# Mutating a nanobody against a MerR family regulator

The target is a MerR family transcriptional regulator from Bacillota, possibly just one domain of it.

Target sequence: MFLFDYHGSSDKGAVEMNRKEVQAWFPLRDEELQSFEQAGLYDHPKAENGLMEYDDKDIKRLSLLVTLTQIGMNMEDIKTYIGYERCDIDQKSKKVLLLKKHRQALLEKLHDQQKCIDCLDMLLYDLQGCCCKR

Starting nanobody, numbered sequentially along the chain: QVQLQESGGGLVQAGGSLRLSCAGSGRYFRYFDVAWFRQAPGKEREFVSSIGGFGSSTVYRDSVKGRFTIARDNAANAVYLQMNSLKPEDTAVYYCAANFSWNGTEYWGQGTQVTVSS

Predicted starting complex, target first:
């Protein structure tokens, strides 16, 4: 019975995702999705039964939002970046500046983690050093 | 669930052309990043080209730039690799892979043989 649908299906346009489907595919808690929706970060949000339905443009925007969150942007910086995306005037240089700010913050965290690894290595050396008893 | 079917491989003389197709199944295929890899006998599998979800960005291995073109047709639920100016070193089994960046879900096709004779 379903072979006809397999053979006869036509691509009519965007596939919509509901909230549960988005949570199954994206590493987001419900609170994070809700905060993006409440911050108005989607251009033309549509609701069904009180919950947002995500079309292709919404999923593309959500993919960007997840990326910005993962690099460490707080909600204020995310709103700023999305504002640059929406502006009719090209804001490329401002987007680059904001991304470089967060790139530098990530490099600082990387250096801090290396220092922690160095401390751990010194502890391991002290415990594993065969010459300490000599 | 995504299933991938490659097609369009075959035997062609050097300088010839082939078009590989990767037919995806499943409701969300258009959101997946899709890439072509190839593996020649006795060699490691290597990246050839990729196209992002929604067809936004394309990447090419340096050795195929200008000769190969990747394109996406979301209406057909398919990704194509147009291979022009084929060389004997392009001979390999070509694999289609689909990856959803955010959860690491990955699917592979079975591969299609491309053979370029001198």
């Amino acid at each position: 019975m379903f072979l006809f649908d397999y053979h006869g299906s036509s691509d009519k346009g965007a596939v919509e995702m509901n909230r549960k489907e988005v949570q199954a595919w994206f590493p987001l808690r419900d609170e994070e999705l809700q905060s993006f929706e409440q911050a108005g970060l989607y251009d033309h949000p549509k609701a069904e039964n009180g919950l947002m339905e995500y079309d292709d443009k919404d999923i593309k925007r959500l993919s960007l939002l997840v990326t910005l969150t993962q690099i460490g942007m707080n909600m204020e910086d995310i709103k700023t970046y999305i504002g640059y995306e929406r502006c009719d005037i090209d804001q490329k240089s401002k987007k680059v500046l904001l991304l470089k700010k967060h790139r530098q913050a990530l490099l600082e965290k990387l250096h801090d983690q290396q220092k922690c690894i160095d401390c751990l290595d010194m502890l391991l050396y002290d415990l594993q050093g065969c010459c300490c008893k000599r | 669930q995504v299933q991938l079917q490659e097609s369009g491989g075959g035997l062609v003389q050097a300088g010839g052309s082939l078009r590989l197709s990767c037919a995806g199944s499943g409701r969300y295929f258009r959101y997946f990043d899709v890439a072509w890899f190839r593996q020649a006998p006795g060699k490691e599998r290597e990246f050839v080209s990729s196209i992002g979800g929604f067809g936004s960005s394309t990447v090419y291995r340096d050795s195929v730039k200008g000769r190969f073109t990747i394109a996406r047709d979301n209406a057909a639920n398919a990704v194509y690799l147009q291979m022009n100016s084929l060389k004997p070193e392009d001979t390999a089994v070509y694999y289609c892979a689909a990856n959803f960046s955010w959860n690491g879900t990955e699917y592979w096709g079975q591969g299609t043989q491309v053979t370029v004779s001198s």

All structures and binding changes here are computed predictions, not measurements.

## Candidate 1: p.Arg27His, p.Phe32Arg, p.Asn103Tyr

In the binder's CDR1, Arg27 touches target Val15 and Glu16 and forms a salt bridge with Glu21, while Phe32 rests on target Trp25. CDR3's Asn103 grazes target Ala24 and Trp25. Which binds more tightly, this candidate or its parent, the starting design?

Result: The parent, by a wide predicted margin. No reliable pose emerges, perhaps because a salt bridge and an aromatic contact disappear together.

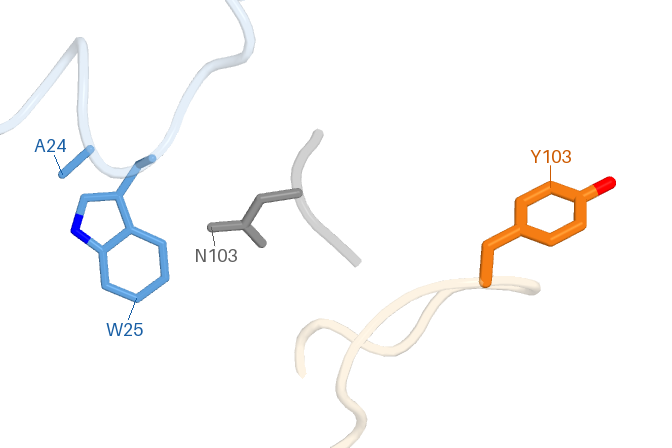
p.Asn103Tyr beside target Ala24 and Trp25, with the old side chain gray, the new one orange and target residues blue. Each close-up shows one of several predicted models, with close polar atoms joined by dashes; only those that persist from model to model count as bonds in the text.

## Candidate 2: p.Tyr28Arg, p.Tyr31Phe, p.Asn103Ser

Besides Asn103, two CDR1 tyrosines change. Tyr28 contacts target Val15, Met17 and Trp25 and hydrogen-bonds to Glu21. Tyr31 contacts target Met17 and Ile59 and hydrogen-bonds to Asp56 and the Val15 backbone. Is binding strengthened, weakened or preserved?

Result: Greatly weakened, by this estimate, with no convincing placement. Phenylalanine lacks tyrosine's hydroxyl and arginine its ring, so either loss could matter.

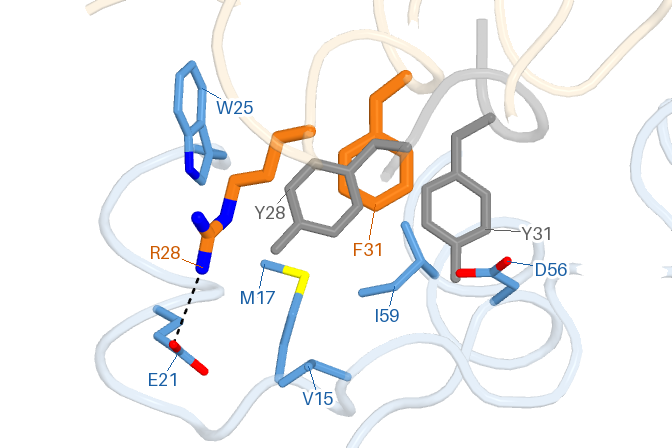
p.Tyr28Arg and p.Tyr31Phe near target Met17, Glu21 and Asp56.

## Candidate 3: p.Phe32Leu, p.Phe54Leu, p.Phe100Leu

Binder Phe32 touches target Trp25, CDR2's Phe54 lies against target Asp56, Ile59 and Lys60, and CDR3's Phe100 meets target Trp25 and Phe26. How would you describe the impact of three leucines?

Result: Strongly negative, most likely. The docking becomes uncertain, suggesting that hydrophobicity alone cannot replace all three flat rings.

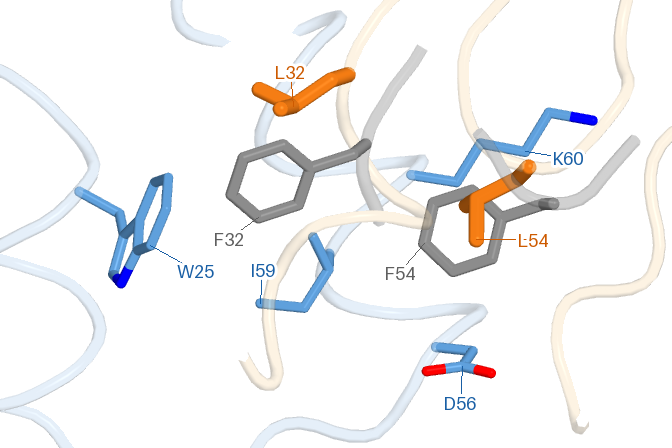
p.Phe54Leu and p.Phe32Leu with target Trp25, Ile59 and Lys60.

## Candidate 4: p.Phe54Arg, p.Phe100Leu

Binder Phe32 stays this time, while the rings against target Ile59 and Phe26 go. Does candidate or parent bind better?

Result: The parent is predicted to be far better, and the candidate finds no dependable pose. Arginine may sit poorly beside the target's positively charged Lys60.

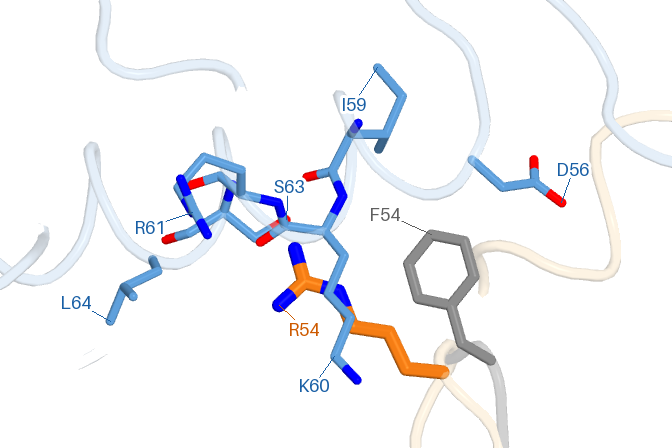
p.Phe54Arg near target Asp56, Ile59 and Lys60.

## Candidate 5: p.Arg30Lys, p.Tyr31Glu

CDR1's Arg30 forms a salt bridge with target Asp56, which also hydrogen-bonds to binder Tyr31. Will binding rise, fall or hold?

Result: It falls sharply in the prediction, leaving no trustworthy pose. Lysine keeps the positive charge, but glutamate removes a ring and may repel target Asp56.

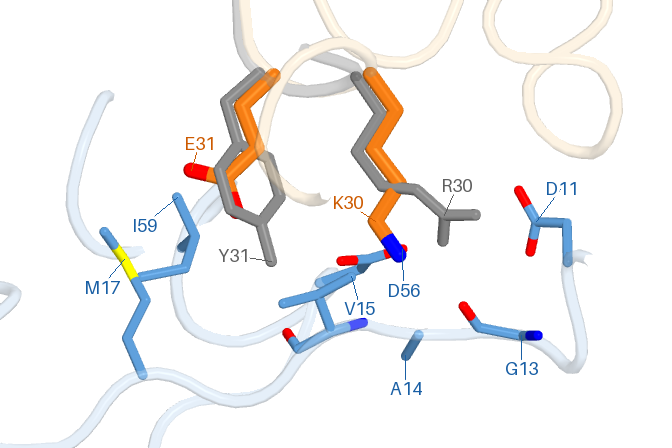
p.Tyr31Glu and p.Arg30Lys around target Val15, Met17 and Asp56.

## Candidate 6: p.Arg27Asp, p.Phe100Ile

Binder Arg27 pairs with target Glu21, and binder Phe100 leans on target Trp25 and Phe26. What effect would you expect?

Result: Very negative, most likely, with the placement unresolved. Reversing the charge near target Glu16 and Glu21 is a plausible cause.

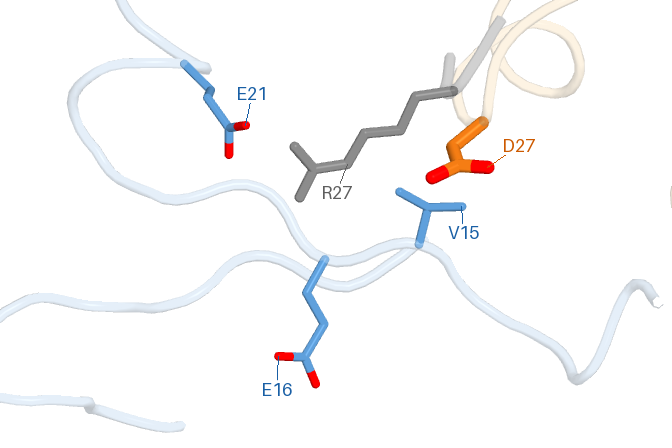
p.Arg27Asp near target Val15, Glu16 and Glu21.

## Candidate 7: p.Arg27Tyr, p.Arg30Lys, p.Asn103Ser

The binder's two arginines bridge to target Glu21 and Asp56, while its Asn103 makes only glancing contact. Which holds tighter, candidate or parent?

Result: The parent, by a large computed margin. The candidate has no settled pose, possibly because tyrosine cannot form a salt bridge and lysine has shorter reach.

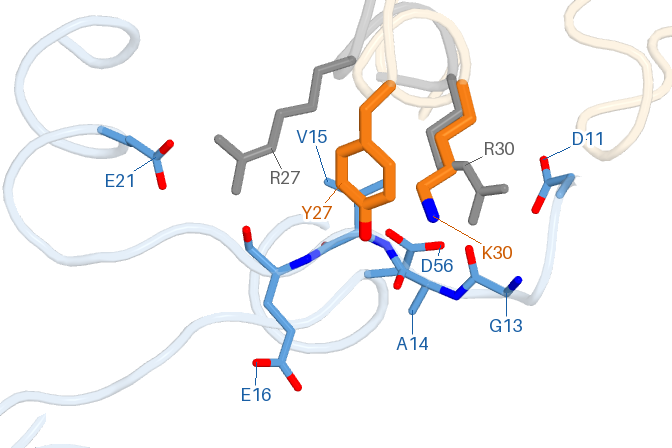
p.Arg27Tyr and p.Arg30Lys with target Glu16, Glu21 and Asp56.

## Candidate 8: p.Tyr28Leu, p.Phe100Lys

Binder Tyr28 and Phe100 both touch target Trp25, and Tyr28 also hydrogen-bonds to target Glu21. Does replacing them strengthen, weaken or preserve binding?

Result: Strengthens, by this estimate, making this the new parent. Leu28 keeps target Met17 and Trp25, and Lys100 keeps Trp25. The pose shifts: binder Arg30 gains a salt bridge with target Glu16, and binder Tyr31 reaches target Glu16 and Trp25. Binder Phe54 leaves target Lys60, while binder Trp102 loses target Thr67 and its hydrogen bond to Ser63. The gain may come from this overall reseating.

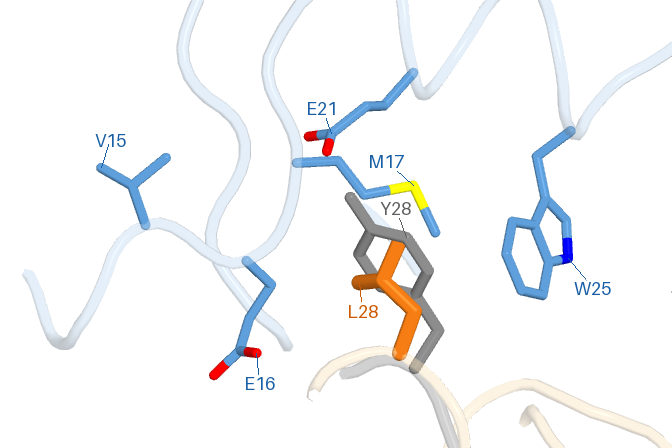
p.Tyr28Leu among target Met17, Glu21 and Trp25.

## Candidate 9: p.Phe32Tyr, p.Phe54Trp

Binder Phe32 still meets target Trp25, and binder Phe54 now contacts target Trp25, Phe26, Ile59 and Ser63. How do larger rings affect binding?

Result: Very unfavorably, most likely, with no credible pose. Aromatic character survives, so extra bulk or polarity may be the problem.

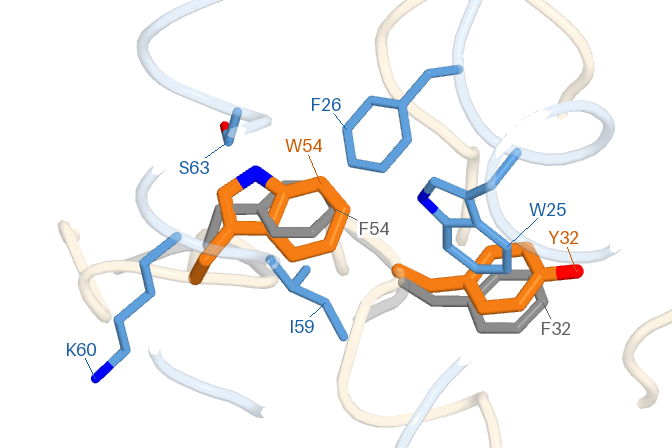
p.Phe54Trp and p.Phe32Tyr near target Trp25, Phe26 and Ile59.

## Candidate 10: p.Leu28Ala, p.Lys100Asn

Binder Leu28 covers target Met17 and Trp25, and binder Lys100 lies along Trp25. Is the candidate or the parent the tighter binder?

Result: The parent, as predicted here. Ala28 only brushes target Trp25, though Asn100 contacts it and hydrogen-bonds to its backbone. In a shifted pose, binder Tyr31 and Phe54 pick up contacts, but Arg27, Arg30 and Tyr31 all lose their links to target Glu16. Alanine probably leaves too much space unfilled.

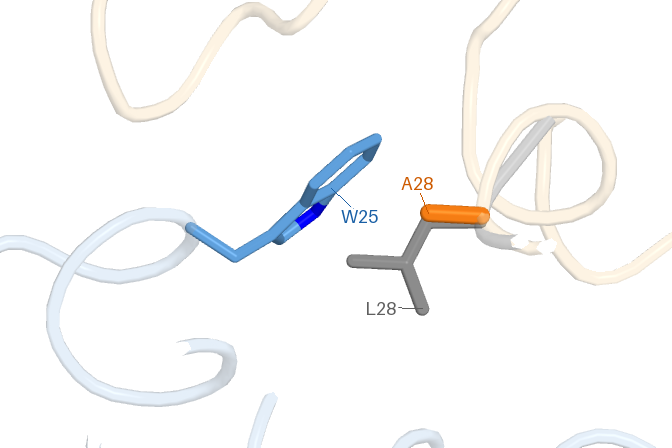
p.Leu28Ala beside target Trp25.

## Candidate 11: p.Leu28Tyr, p.Ser101Arg

Binder Leu28, against target Met17 and Trp25, reverts to tyrosine. CDR3's Ser101 has no lasting target contact. Is binding stronger, weaker or unchanged?

Result: Stronger, by this estimate, and both mutations carry forward. Tyr28 contacts target Val15, Met17, Glu21 and Trp25 and hydrogen-bonds to Glu21 and the Glu16 backbone. Arg101 just skims target Ser63. Binder Arg30 and Tyr31 gain target Val15 but, like binder Arg27, lose their Glu16 links. Tyrosine's richer contacts are the likelier explanation, though untested alone.

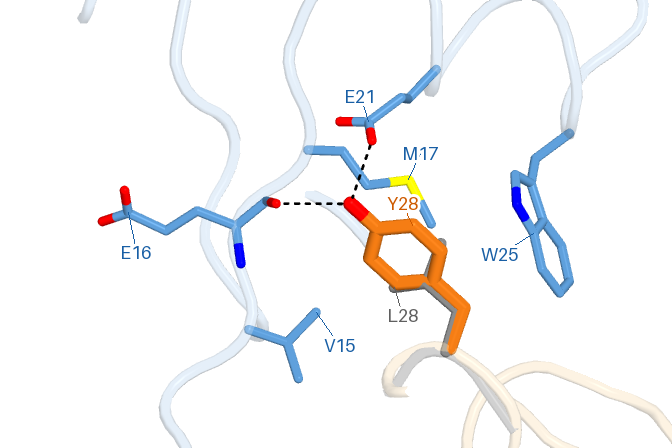
p.Leu28Tyr with target Glu16, Met17, Glu21 and Trp25.

## Candidate 12: p.Ser56Asp, p.Trp102Phe, p.Thr105Glu

CDR3's Trp102 rests on target Phe26, Pro27 and Val66. Ser56 in CDR2 and Thr105 in CDR3 make no consistent contact. What is the likely impact?

Result: Positive, most likely, so this becomes the parent. Phe102 keeps those contacts and adds target Ser63 and Gln70, suggesting the smaller ring fits better. Binder Arg27 and Asn103 gain hydrogen bonds to the backbones of target Glu16 and Ala24, respectively. Neither new acidic residue steadily touches the target, so contacts cannot explain any contribution they make.

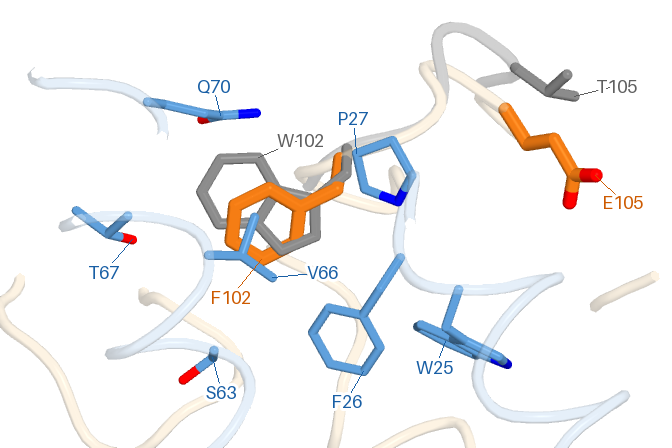
p.Trp102Phe and p.Thr105Glu, with target Phe26, Pro27, Ser63, Val66 and Gln70.

## Candidate 13: p.Tyr28Ile, p.Phe32Val, p.Phe102Leu

Binder Tyr28 and Phe32 share target Trp25, while binder Phe102 spans target Phe26, Pro27, Ser63, Val66 and Gln70. Does candidate or parent bind more tightly?

Result: The parent, by a wide modelled margin. No firm pose remains, perhaps because packing thins at both ends of the interface.

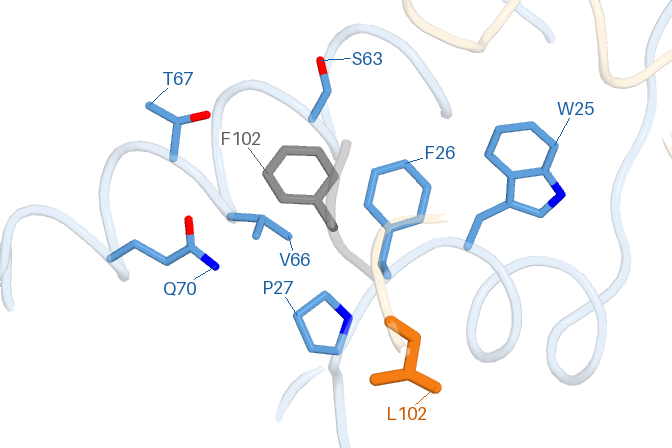
p.Phe102Leu near target Phe26, Pro27 and Val66.

## Candidate 14: p.Tyr28Trp, p.Phe32Glu, p.Lys100Arg

All three binder residues touch target Trp25, and Tyr28 also hydrogen-bonds to target Glu16 and Glu21. Do the mutations strengthen, weaken or preserve binding?

Result: They weaken it, by this estimate. Each replacement still meets target Trp25, and Trp28 covers much the same surface as tyrosine, but without either hydrogen bond. That loss may contribute, as may a charged Glu32 against the target's ring.

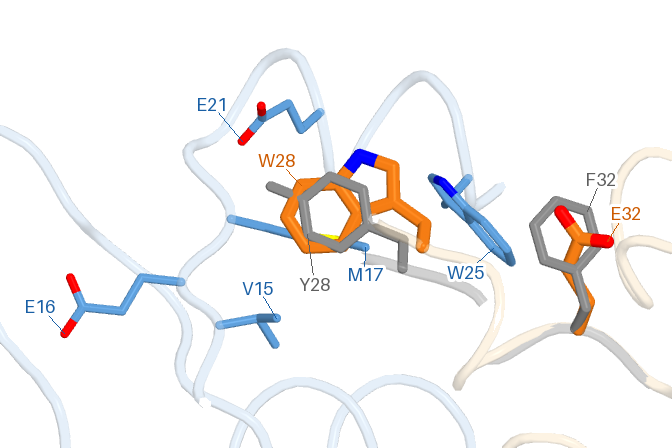
p.Tyr28Trp and p.Phe32Glu with target Glu16, Glu21 and Trp25.

## Candidate 15: p.Phe54Ala, p.Phe102Met

Binder Phe54 contacts target Phe26, Ile59 and Ser63, and binder Phe102 shares Phe26 and Ser63 with it. How does binding respond?

Result: Very poorly, most likely, with no assured placement. Alanine probably leaves a gap, and flexible methionine may not substitute for a ring.

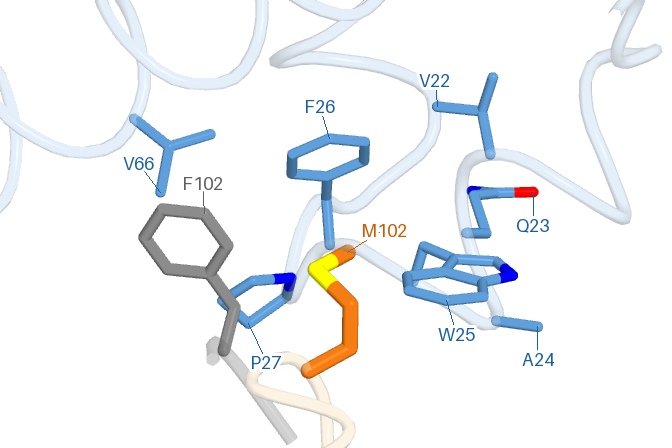
p.Phe102Met near target Trp25, Phe26, Pro27 and Val66.

## Candidate 16: p.Phe32Met, p.Phe54His, p.Phe102Ser

These binder phenylalanines cover target Trp25, Ile59 and Val66, respectively. Which binds better, candidate or parent?

Result: The parent is predicted to be much stronger, and the candidate's docking is unreliable. Polar histidine and serine plausibly suit this largely hydrophobic surface poorly.

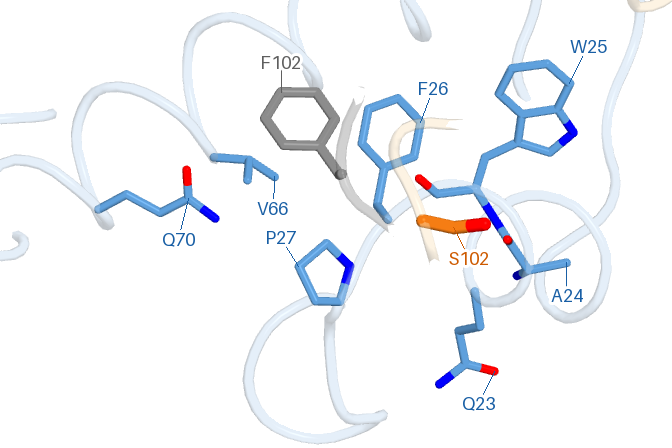
p.Phe102Ser near target Phe26, Pro27, Val66 and Gln70.

## Candidate 17: p.Tyr31Ser, p.Phe54Ser

Binder Tyr31 touches target Val15, Met17, Trp25 and Ile59 and hydrogen-bonds to Asp56. Binder Phe54 also meets target Ile59. Will binding rise, fall or hold?

Result: It falls steeply, by this estimate, without a convincing pose. Serine offers a hydroxyl but probably lacks the reach and surface of either ring.

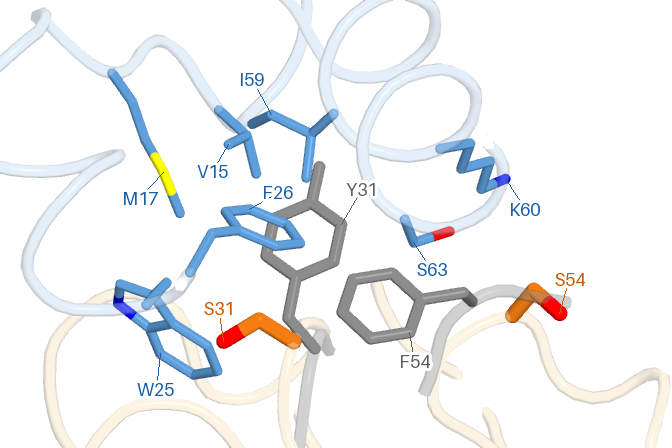
p.Tyr31Ser and p.Phe54Ser around target Met17, Trp25, Phe26 and Ile59.

## Candidate 18: p.Arg27Leu, p.Arg30Tyr, p.Phe102Val

Binder Arg27 hydrogen-bonds to the target's Glu16 backbone, binder Arg30 touches target Val15 and bridges to Asp56, and binder Phe102 lies between target Phe26 and Val66. How would you describe the impact?

Result: Strongly negative, most likely, with no dependable pose. Losing the salt bridge while shrinking a well-packed side chain could explain it.

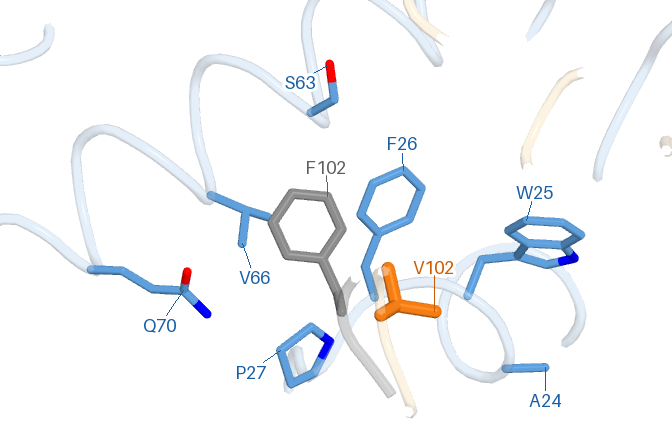
p.Phe102Val near target Phe26, Pro27, Ser63 and Val66.

## What this target wants

Candidate 12 is the best design, carrying p.Ser56Asp, p.Phe100Lys, p.Ser101Arg, p.Trp102Phe and p.Thr105Glu. Its predicted binding is far better than the start's, although confidence in its interface is only moderate.

Final sequence: QVQLQESGGGLVQAGGSLRLSCAGSGRYFRYFDVAWFRQAPGKEREFVSSIGGFGDSTVYRDSVKGRFTIARDNAANAVYLQMNSLKPEDTAVYYCAANKRFNGEEYWGQGTQVTVSS

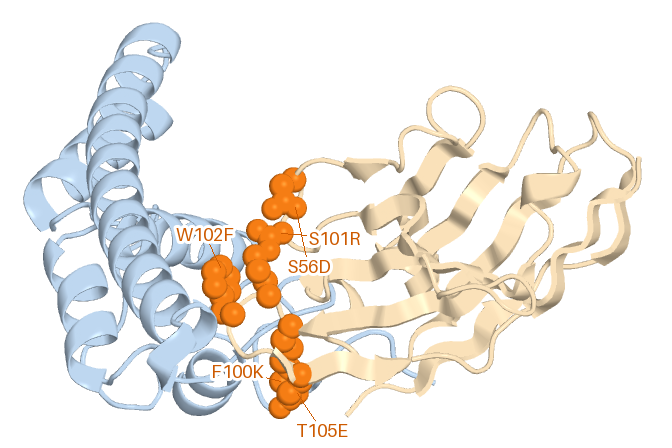
The final complex, with the target pale blue, the binder pale orange and side chains that differ from the start as orange spheres.

Mutations always came in groups, so single-position preferences are inferences. The predictions favor aromatic packing with polar anchors. In CDR1, that means Tyr28 and Tyr31 over target Val15, Met17 and Trp25, hydrogen-bonded to Glu21 and Asp56. Binder Arg27 and Arg30 engage the target's Glu16 backbone and Asp56.

They also favor binder Phe32 and Lys100 against target Trp25, binder Phe54 against target Phe26 and Ile59, and binder Phe102 against target Phe26, Pro27 and Val66. Binder positions 28 and 100 can give up their rings, though tyrosine appears preferable at 28.

The predictions argue against acidic residues in CDR1, non-aromatic residues at 102, and replacing Arg27, Arg30, Tyr31 or Phe54, even with similar side chains.